Client: My target is H-NS, a histone-family nucleoid-structuring protein from Halorhodospira. The site lies toward its C-terminus, on a patch of short helices and loops, and my binder is an antibody Fv.

Target sequence: MTSKQLEAINLEAFTDQELDTLEKRVAKERKRRDRSRIEEAEREIRLVAAKYGIKLEEALSDLNGRTGPSRRRVPPKYRHPHDPDTTWSGRGRTPRWIQEWEQQGGSREELRIAH

Starting Fv: VH: EVQLVQSGPELKKPGASVKVSCKASGYTFTRYNINWVRQAPGQGLEWMGWILTGTRVPTYADDFKGRFVFSLDTSVSTAYLQISSLKAEDTAVYYCERISKSSNWGQGTLVTVSS VL: DIQVTQSPSSLSASVGDRVTITCITSTDIDDRLNWYQQKPGKVPKLLISGASKLQPGVPSRFSGSGSGTDFTLTISSLQPEDVATYYCLQLWGLYLTFGQGTKVEIK

Folding the sequences together gives this model.
Amino acid sequence: MTSKQLEAINLEAFTDQELDTLEKRVAKERKRRDRSRIEEAEREIRLVAAKYGIKLEEALSDLNGRTGPSRRRVPPKYRHPHDPDTTWSGRGRTPRWIQEWEQQGGSREELRIAH
Amino acid sequence: EVQLVQSGPELKKPGASVKVSCKASGYTFTRYNINWVRQAPGQGLEWMGWILTGTRVPTYADDFKGRFVFSLDTSVSTAYLQISSLKAEDTAVYYCERISKSSNWGQGTLVTVSS
Amino acid sequence: DIQVTQSPSSLSASVGDRVTITCITSTDIDDRLNWYQQKPGKVPKLLISGASKLQPGVPSRFSGSGSGTDFTLTISSLQPEDVATYYCLQLWGLYLTFGQGTKVEIK
Repeated sequence: MTSKQLEAINLEAFTDQELDTLEKRVAKERKRRDRSRIEEAEREIRLVAAKYGIKLEEALSDLNGRTGPSRRRVPPKYRHPHDPDTTWSGRGRTPRWIQEWEQQGGSREELRIAH
Repeated sequence: EVQLVQSGPELKKPGASVKVSCKASGYTFTRYNINWVRQAPGQGLEWMGWILTGTRVPTYADDFKGRFVFSLDTSVSTAYLQISSLKAEDTAVYYCERISKSSNWGQGTLVTVSS
Repeated sequence: DIQVTQSPSSLSASVGDRVTITCITSTDIDDRLNWYQQKPGKVPKLLISGASKLQPGVPSRFSGSGSGTDFTLTISSLQPEDVATYYCLQLWGLYLTFGQGTKVEIK
């Protein structure tokens, strides 16, 4: 669709329902395009791995083994109440110590690392 | 070197109040929580509760809800235990403790409540 | 609240004897149990964390075992300097609980 075709759309002629439908269709198409970009990126990464004669799964396994303290990490958000060296970013699976805390009526926000 | 230094012994009459201090040094005060433990003469250790030094949220064991108040002054790395309306049965040694993989105890503060 | 039953309340044993002290919790606390030693007139000292992890500087005759609800502190060969009261502490979540203590004496 060109810029002239887009300008030719008469939005005033649409009912409120038709505007809602159009909005949902635009959102759906944007989501599809985001997914398509992710899929294309995955394909390109596999091609690079293949260029060096390795499988992506093997390259990712090796890369995960290099994710030591020198790699960028999501900053910790919560601290273990009995072990200050144990922290959690707030992302992914809820740690058991957070579940135990909440099971006894505590709030995870009480364990938040503050400034 | 981690140290917890408590205020000196107190002799009080029933109905008075007392405030025990626990000054921490040798570590980042807000990384470790502070527990309060009571030991009446000839008796065992009794967990009174704790204060989360990062969020300043106190938790009290059931027997210590009411007359017992935990507080902090993070600018001087100090935790406080205040006991109001003192009773003879409050006569005890009061300890502060930093629980972690290692455990650090204050030297204890004897509070004597006598008419 | 999690209840902790420590036994025995006291014991008397000879130098060289094997001594065992038990703590039983009312609910499963995984390995969230510490053992403390308090010698007369002294502050308590952590011996074992996480049910079984011996603290630095603690003699190897001390050991801890158990998980779930049943926990044991063992002194493999009692020494005169082991005269003390021993406490377990459950530290599962928000509320902590000491056992009532076990006074260990030499015959």

Consultant: The structures and binding changes I describe all come from computation, with no experiment behind them. H: and L: mark the antibody's heavy and light chains, and residues without a prefix are the target's. Numbering runs sequentially along each chain. Every mutant is built on the current lead, initially your starting Fv, and compared with it.

Client: What happens with H:R31Q+H:N33H+H:K101R?

Consultant: It is predicted to bind far more weakly. In the current lead's CDR-H1, H:Arg31 forms a salt bridge with Asp85, despite lying near the positive Arg79, and H:Asn33 hydrogen-bonds to the Pro81 backbone. H:Lys101 in CDR-H3 rests against Asp83. Glutamine cannot keep that salt bridge, but the mutant has no reliable placement, and I cannot single out one swap.

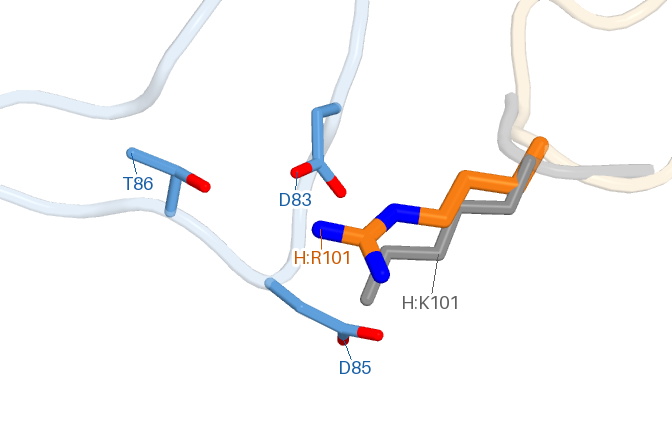
H:K101R near Asp83, Asp85 and Thr86, with the mutant overlaid on the earlier pose, the old side chain gray, the new one orange and target residues blue. Dashes in these pictures mark polar contacts in a single prediction; only those that persist from model to model count as bonds in the text.

Client: And H:K101R alone?

Consultant: Predicted binding is essentially unchanged, so the current lead stays. Arginine keeps the Asp83 contact and adds a salt bridge, while L:Trp92 loses its hydrogen bond to Glu100 and its contact with Gln103. These may cancel. The previous loss therefore probably involves the CDR-H1 swaps.

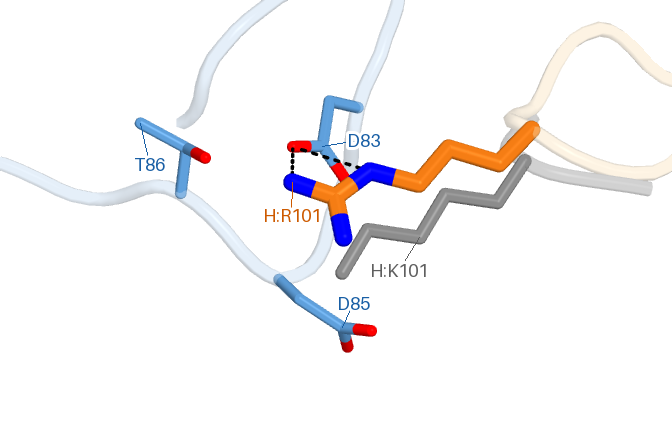
H:K101R beside Asp83, Asp85 and Thr86.

Client: What about H:L52P+L:L91F+L:L96F?

Consultant: Much weaker binding is predicted, and that set is dropped. H:Leu52 in CDR-H2 lies against Trp101 and Glu110, while L:Leu91 and L:Leu96 in CDR-L3 both meet His82. Proline could distort its loop, and two phenylalanines could crowd the histidine. With no dependable pose, both remain guesses.

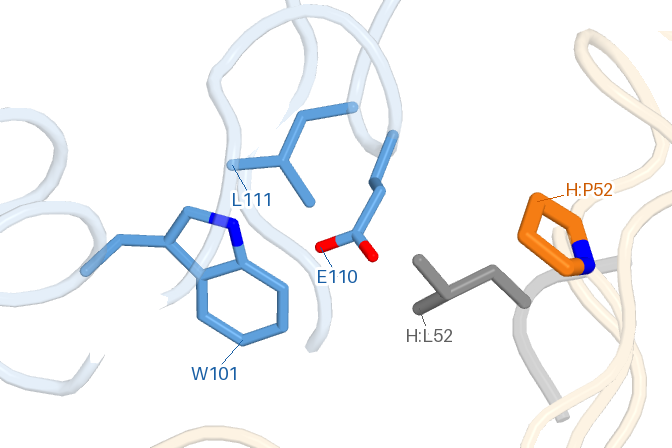
H:L52P with Trp101, Glu110 and Leu111.

Client: How does L:L94D fare?

Consultant: This mutant is expected to bind far more weakly. L:Leu94 in CDR-L3 nestles against Trp101 and Gln104 and makes a backbone hydrogen bond to the latter. The aspartate version finds no convincing position. I infer that a short, negative side chain covers the tryptophan poorly and is unwelcome near the target's glutamates.

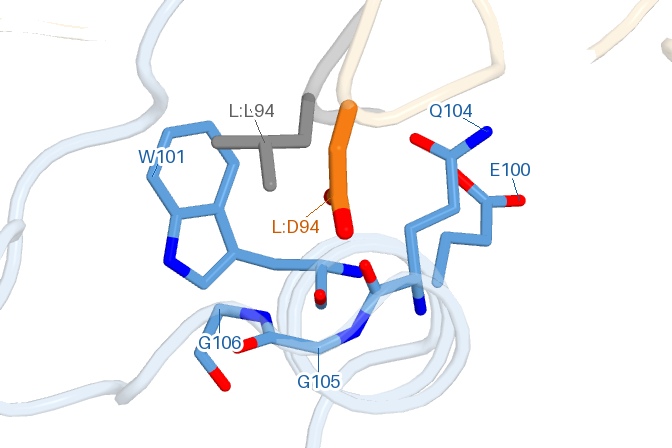
L:L94D overlaid on the earlier pose, with Glu100, Trp101, Gln104, Gly105 and Gly106.

Client: What does H:V57F do?

Consultant: The prediction is weaker binding. H:Val57 in CDR-H2 sits against Glu110, and with phenylalanine there the complex becomes uncertain. The ring may be too large for a space that valine fits.

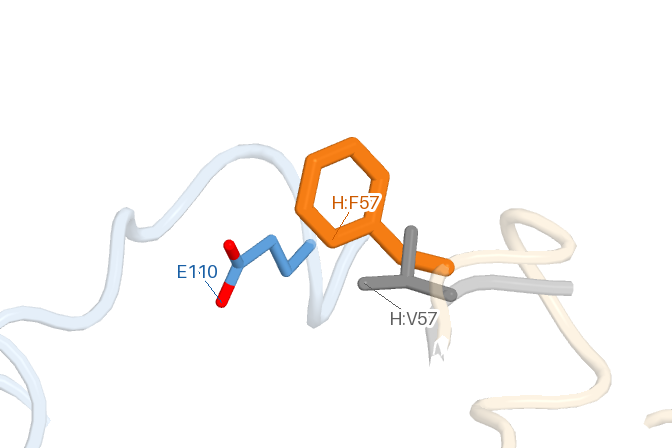
H:V57F next to Glu110.

Client: And H:W50R?

Consultant: That one is modelled as binding much more weakly. H:Trp50 in CDR-H2 touches Pro81, His82 and Trp101. No trustworthy pose shows what arginine does, but tucking a charge among those rings is probably costly.

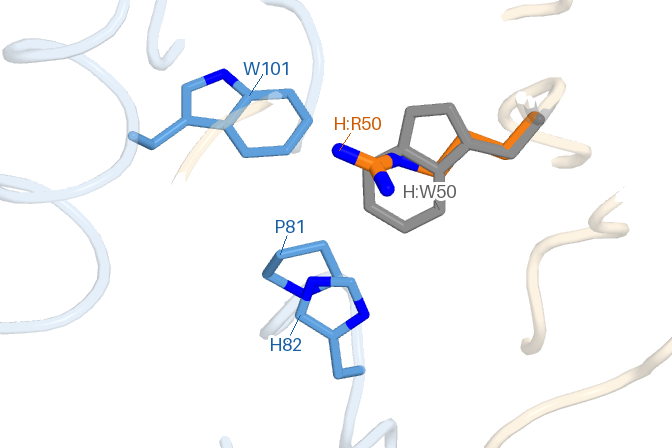
H:W50R overlaid on the earlier pose, with Pro81, His82 and Trp101.

Client: How about H:V57Y?

Consultant: It is predicted to bind far more weakly. The valine's contact with Glu110 again gives way to an unresolved arrangement. Tyrosine's hydroxyl could in principle bond to a glutamate, yet both aromatic swaps lose ground here, which suggests limited room.

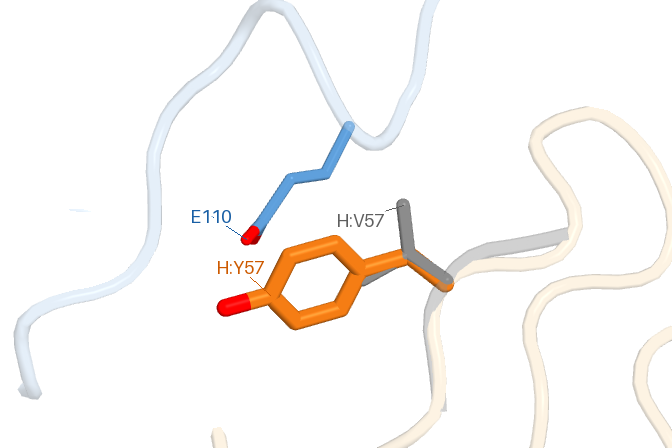
H:V57Y overlaid on the earlier pose, beside Glu110.

Client: What comes of L:L94Y?

Consultant: Binding is expected to weaken, though less than with aspartate, so your starting Fv is still the current lead. The mutant cannot be placed with confidence. A broad, rigid ring may fit against Trp101 and Gln104 less easily than leucine does.

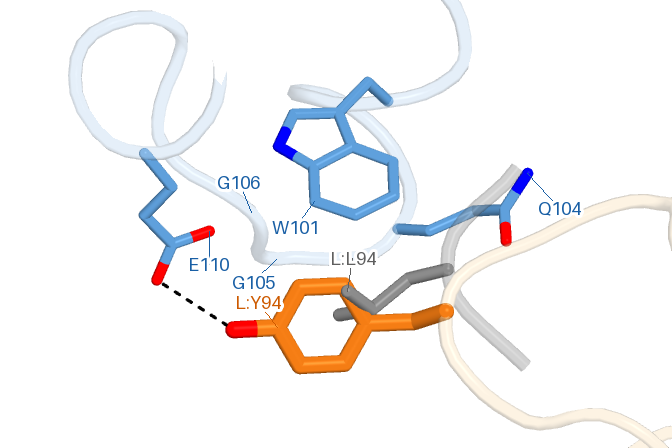
L:L94Y among Trp101, Gln104, Gly105, Gly106 and Glu110.

Client: What about L:W92N?

Consultant: It is predicted to bind more tightly and becomes the current lead. L:Trp92 in CDR-L3 hydrogen-bonds to Glu100 and leans on Glu100, Gln103 and Gln104. Asparagine gives those up and makes a backbone hydrogen bond to Gln104. Lost contacts alone do not explain a gain, but a smaller polar residue may let the loop settle better against this polar helix.

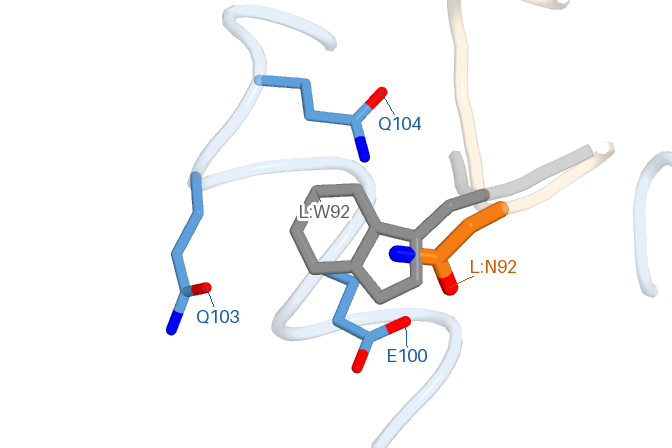
L:W92N facing Glu100, Gln103 and Gln104.

Client: And L:L91W on top of that?

Consultant: The predicted binding hardly moves, and the swap is not kept. Tryptophan contacts His82 as leucine does. H:Ile99 also reaches His82, but L:Tyr95 loses its backbone hydrogen bond to Gln104. The extra bulk seems to trade one contact for another.

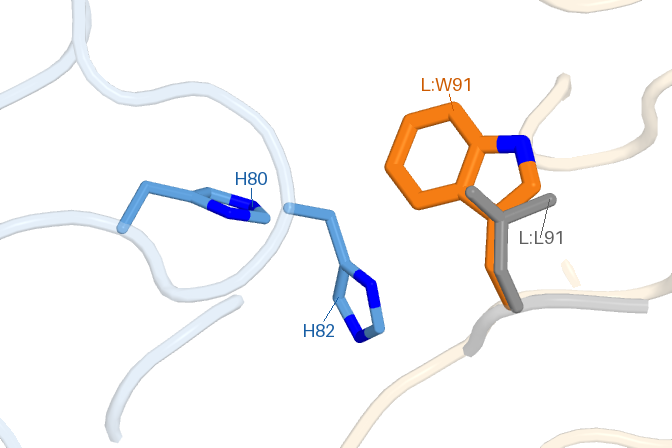
L:L91W near His80 and His82.

Client: What does L:L94K give?

Consultant: Tighter predicted binding, making this mutant the current lead. Lysine preserves leucine's Trp101 contact and the backbone hydrogen bond to Gln104. It also touches Gly106 and forms a salt bridge with Glu110, while L:Tyr95 takes over the close contact with Gln104. Its flexible carbon chain apparently stands in for leucine as its charged tip reaches the glutamate. Neither aspartate nor tyrosine offers that pairing.

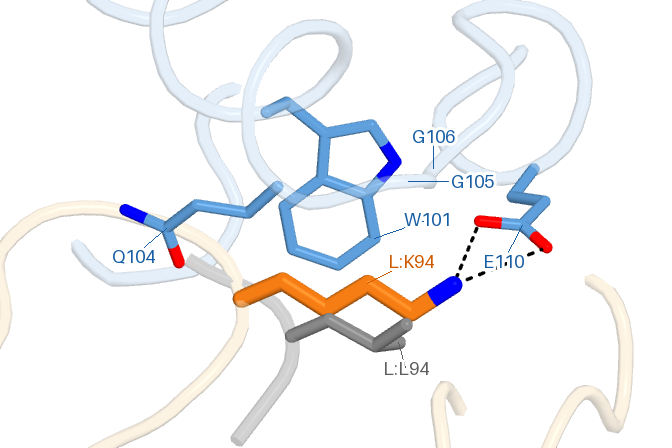
L:L94K among Trp101, Gln104, Gly105, Gly106 and Glu110.

Client: How does H:S100T do?

Consultant: It is expected to bind about as well, and serine stays. H:Ser100 in CDR-H3 rests on Pro84, whereas threonine only grazes Pro84 and His82. The added methyl group appears to find nothing useful to fill.

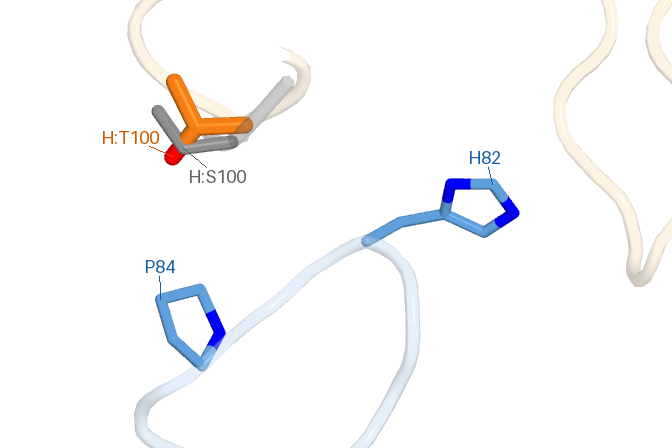
H:S100T near His82 and Pro84, with the earlier binder overlaid on the new pose.

Client: What happens with L:R32E?

Consultant: The mutant is predicted to bind more tightly and takes over as the current lead. L:Arg32 in CDR-L1 forms a salt bridge with Glu100 in the starting Fv, but by now only brushes it. Glutamate hydrogen-bonds to His82, although it sits near the equally negative Glu100.

The neighbours shift too. L:Asp28 gains a salt bridge with Arg96, L:Asp30 comes against Arg96, and L:Leu91 makes a backbone hydrogen bond to His82. Meanwhile L:Gly93 loses its bond to His82, L:Leu96 its contact there, and L:Tyr95 its close fit against Gln104. I infer that a more negative CDR-L1 engages Arg96 well enough to outweigh these costs.

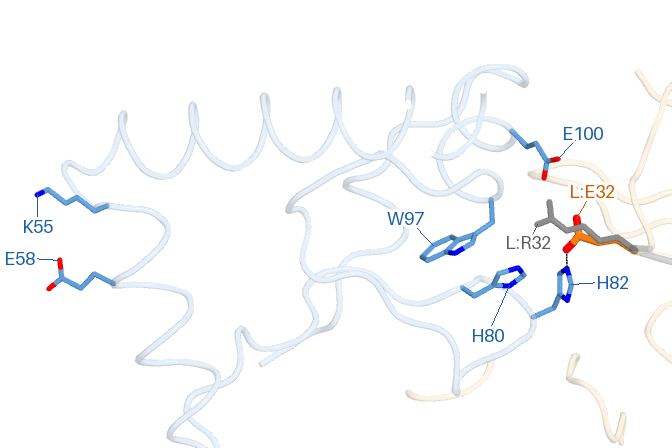
L:R32E with Lys55, Glu58, His80, His82, Trp97 and Glu100.

Client: What about L:N92F+L:K94R+L:Y95P?

Consultant: The prediction is far weaker binding, so the current lead stands. In that design, L:Asn92 now touches and hydrogen-bonds to Glu100, L:Lys94 pairs with Glu110, and both join L:Tyr95 in backbone hydrogen bonds to Gln104. The mutant has no credible pose. Phenylalanine lacks a polar group and proline lacks a backbone NH, so either could upset this network, but no swap is isolated.

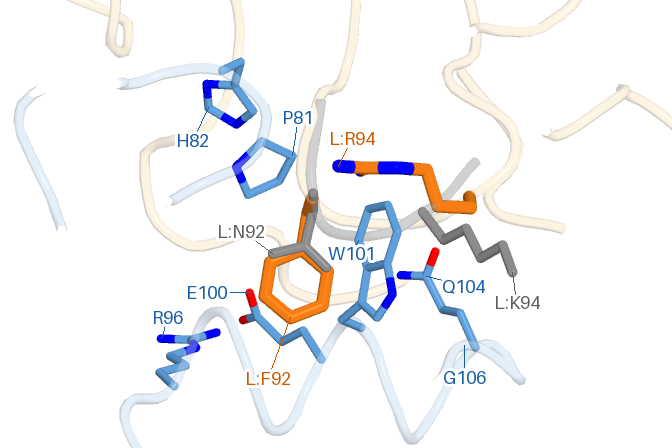
L:K94R and L:N92F overlaid on the earlier pose, with Pro81, His82, Arg96, Glu100, Trp101, Gln104 and Gly106.

Client: And L:N92A+L:G93F+L:Y95S?

Consultant: This set is modelled as binding much more weakly and is discarded. Alanine loses L:Asn92's hydrogen bonds and scarcely reaches Glu100. Where L:Gly93 only skims Trp101 and Gln104, phenylalanine presses against Glu100 and Gln104. Serine keeps L:Tyr95's backbone bond, and H:Leu52 gains contact with Leu111. The added contacts seemingly cannot make up for the lost polar bonds, though replacing a flexible glycine may also strain the loop.

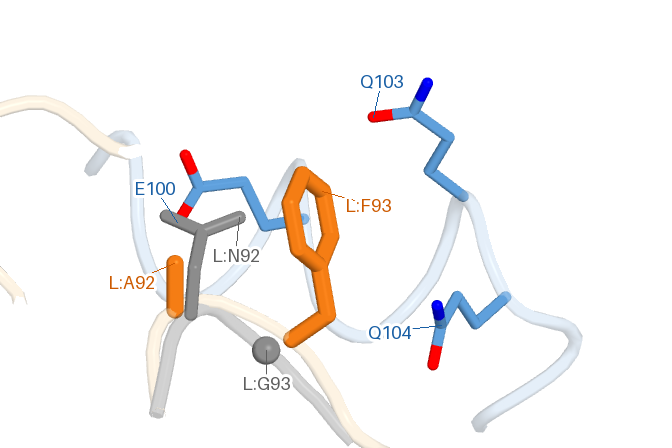
L:G93F and L:N92A near Glu100, Gln103 and Gln104, with the earlier binder overlaid on the new pose.

Client: How does H:W50I+H:G54M+L:D31Q fare?

Consultant: It is predicted to bind more tightly, and all three swaps enter the current lead. H:Trp50 lies against Pro81 and Trp101, whereas isoleucine makes only glancing contact with Pro81 and His82. Unlike arginine, it keeps the position nonpolar. H:Gly54 in CDR-H2 hardly reaches Ala114, while methionine rests against it. Position 31 in CDR-L1 has no consistent target contact with either side chain.

Elsewhere, H:Ser100 settles on Pro84, L:Asp28 adds a backbone hydrogen bond to Arg96, and L:Gly93 regains its bond to His82. H:Ile99 loses its His82 contact, and L:Glu32 loses both its His82 bond and its closeness to Glu100. The new hydrophobic contact and reduced repulsion plausibly help, but no single swap can take the credit.

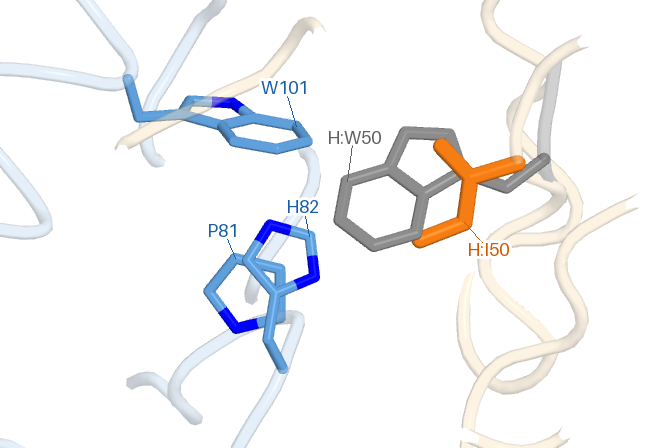
H:W50I beside Pro81, His82 and Trp101.

Client: Which design is best overall?

Consultant: That one, carrying H:W50I+H:G54M+L:D31Q+L:R32E+L:W92N+L:L94K. It is predicted to bind far more tightly than the starting Fv, with a confidently modelled interface.

Its sequence: VH: EVQLVQSGPELKKPGASVKVSCKASGYTFTRYNINWVRQAPGQGLEWMGIILTMTRVPTYADDFKGRFVFSLDTSVSTAYLQISSLKAEDTAVYYCERISKSSNWGQGTLVTVSS VL: DIQVTQSPSSLSASVGDRVTITCITSTDIDQELNWYQQKPGKVPKLLISGASKLQPGVPSRFSGSGSGTDFTLTISSLQPEDVATYYCLQLNGKYLTFGQGTKVEIK

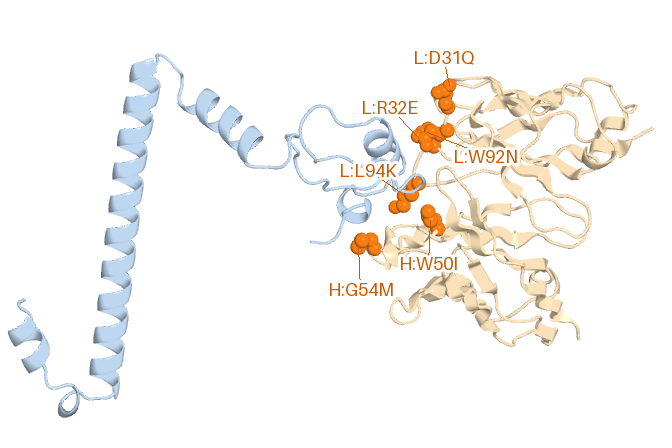
The whole final complex, with the target pale blue, the binder pale orange and side chains that differ from the start as orange spheres.

Client: So what does this target want from a binder?

Consultant: The predictions favor a CDR-L3 whose backbone bonds to Gln104 and His82, with a small polar residue at L:92 facing Glu100 and glycine retained at L:93. They favor lysine at L:94, long enough to lie along Trp101 and pair with Glu110. They also favor an acidic CDR-L1, with L:Asp28 and L:Asp30 meeting Arg96 and glutamate at L:32.

On the heavy chain, the favored design keeps H:Arg31 paired with Asp85 and hydrogen bonds from H:Asn33 and H:Thr55 to the backbones of Pro81 and Glu110. H:Tyr32 and H:Ser100 cover Pro84, and lysine or arginine at H:101 meets Asp83. CDR-H2 supplies nonpolar side chains: H:Leu52 against Trp101, Glu110 and Leu111, a compact H:Val57 against Glu110, and H:Met54 against Ala114, though that methionine appears only alongside other swaps.

The predictions argue against aromatic rings at H:57, arginine at H:50, and aspartate or tyrosine at L:94. They also suggest caution with several CDR-L3 swaps at once, especially bulky residues or proline that could disturb its hydrogen bonds.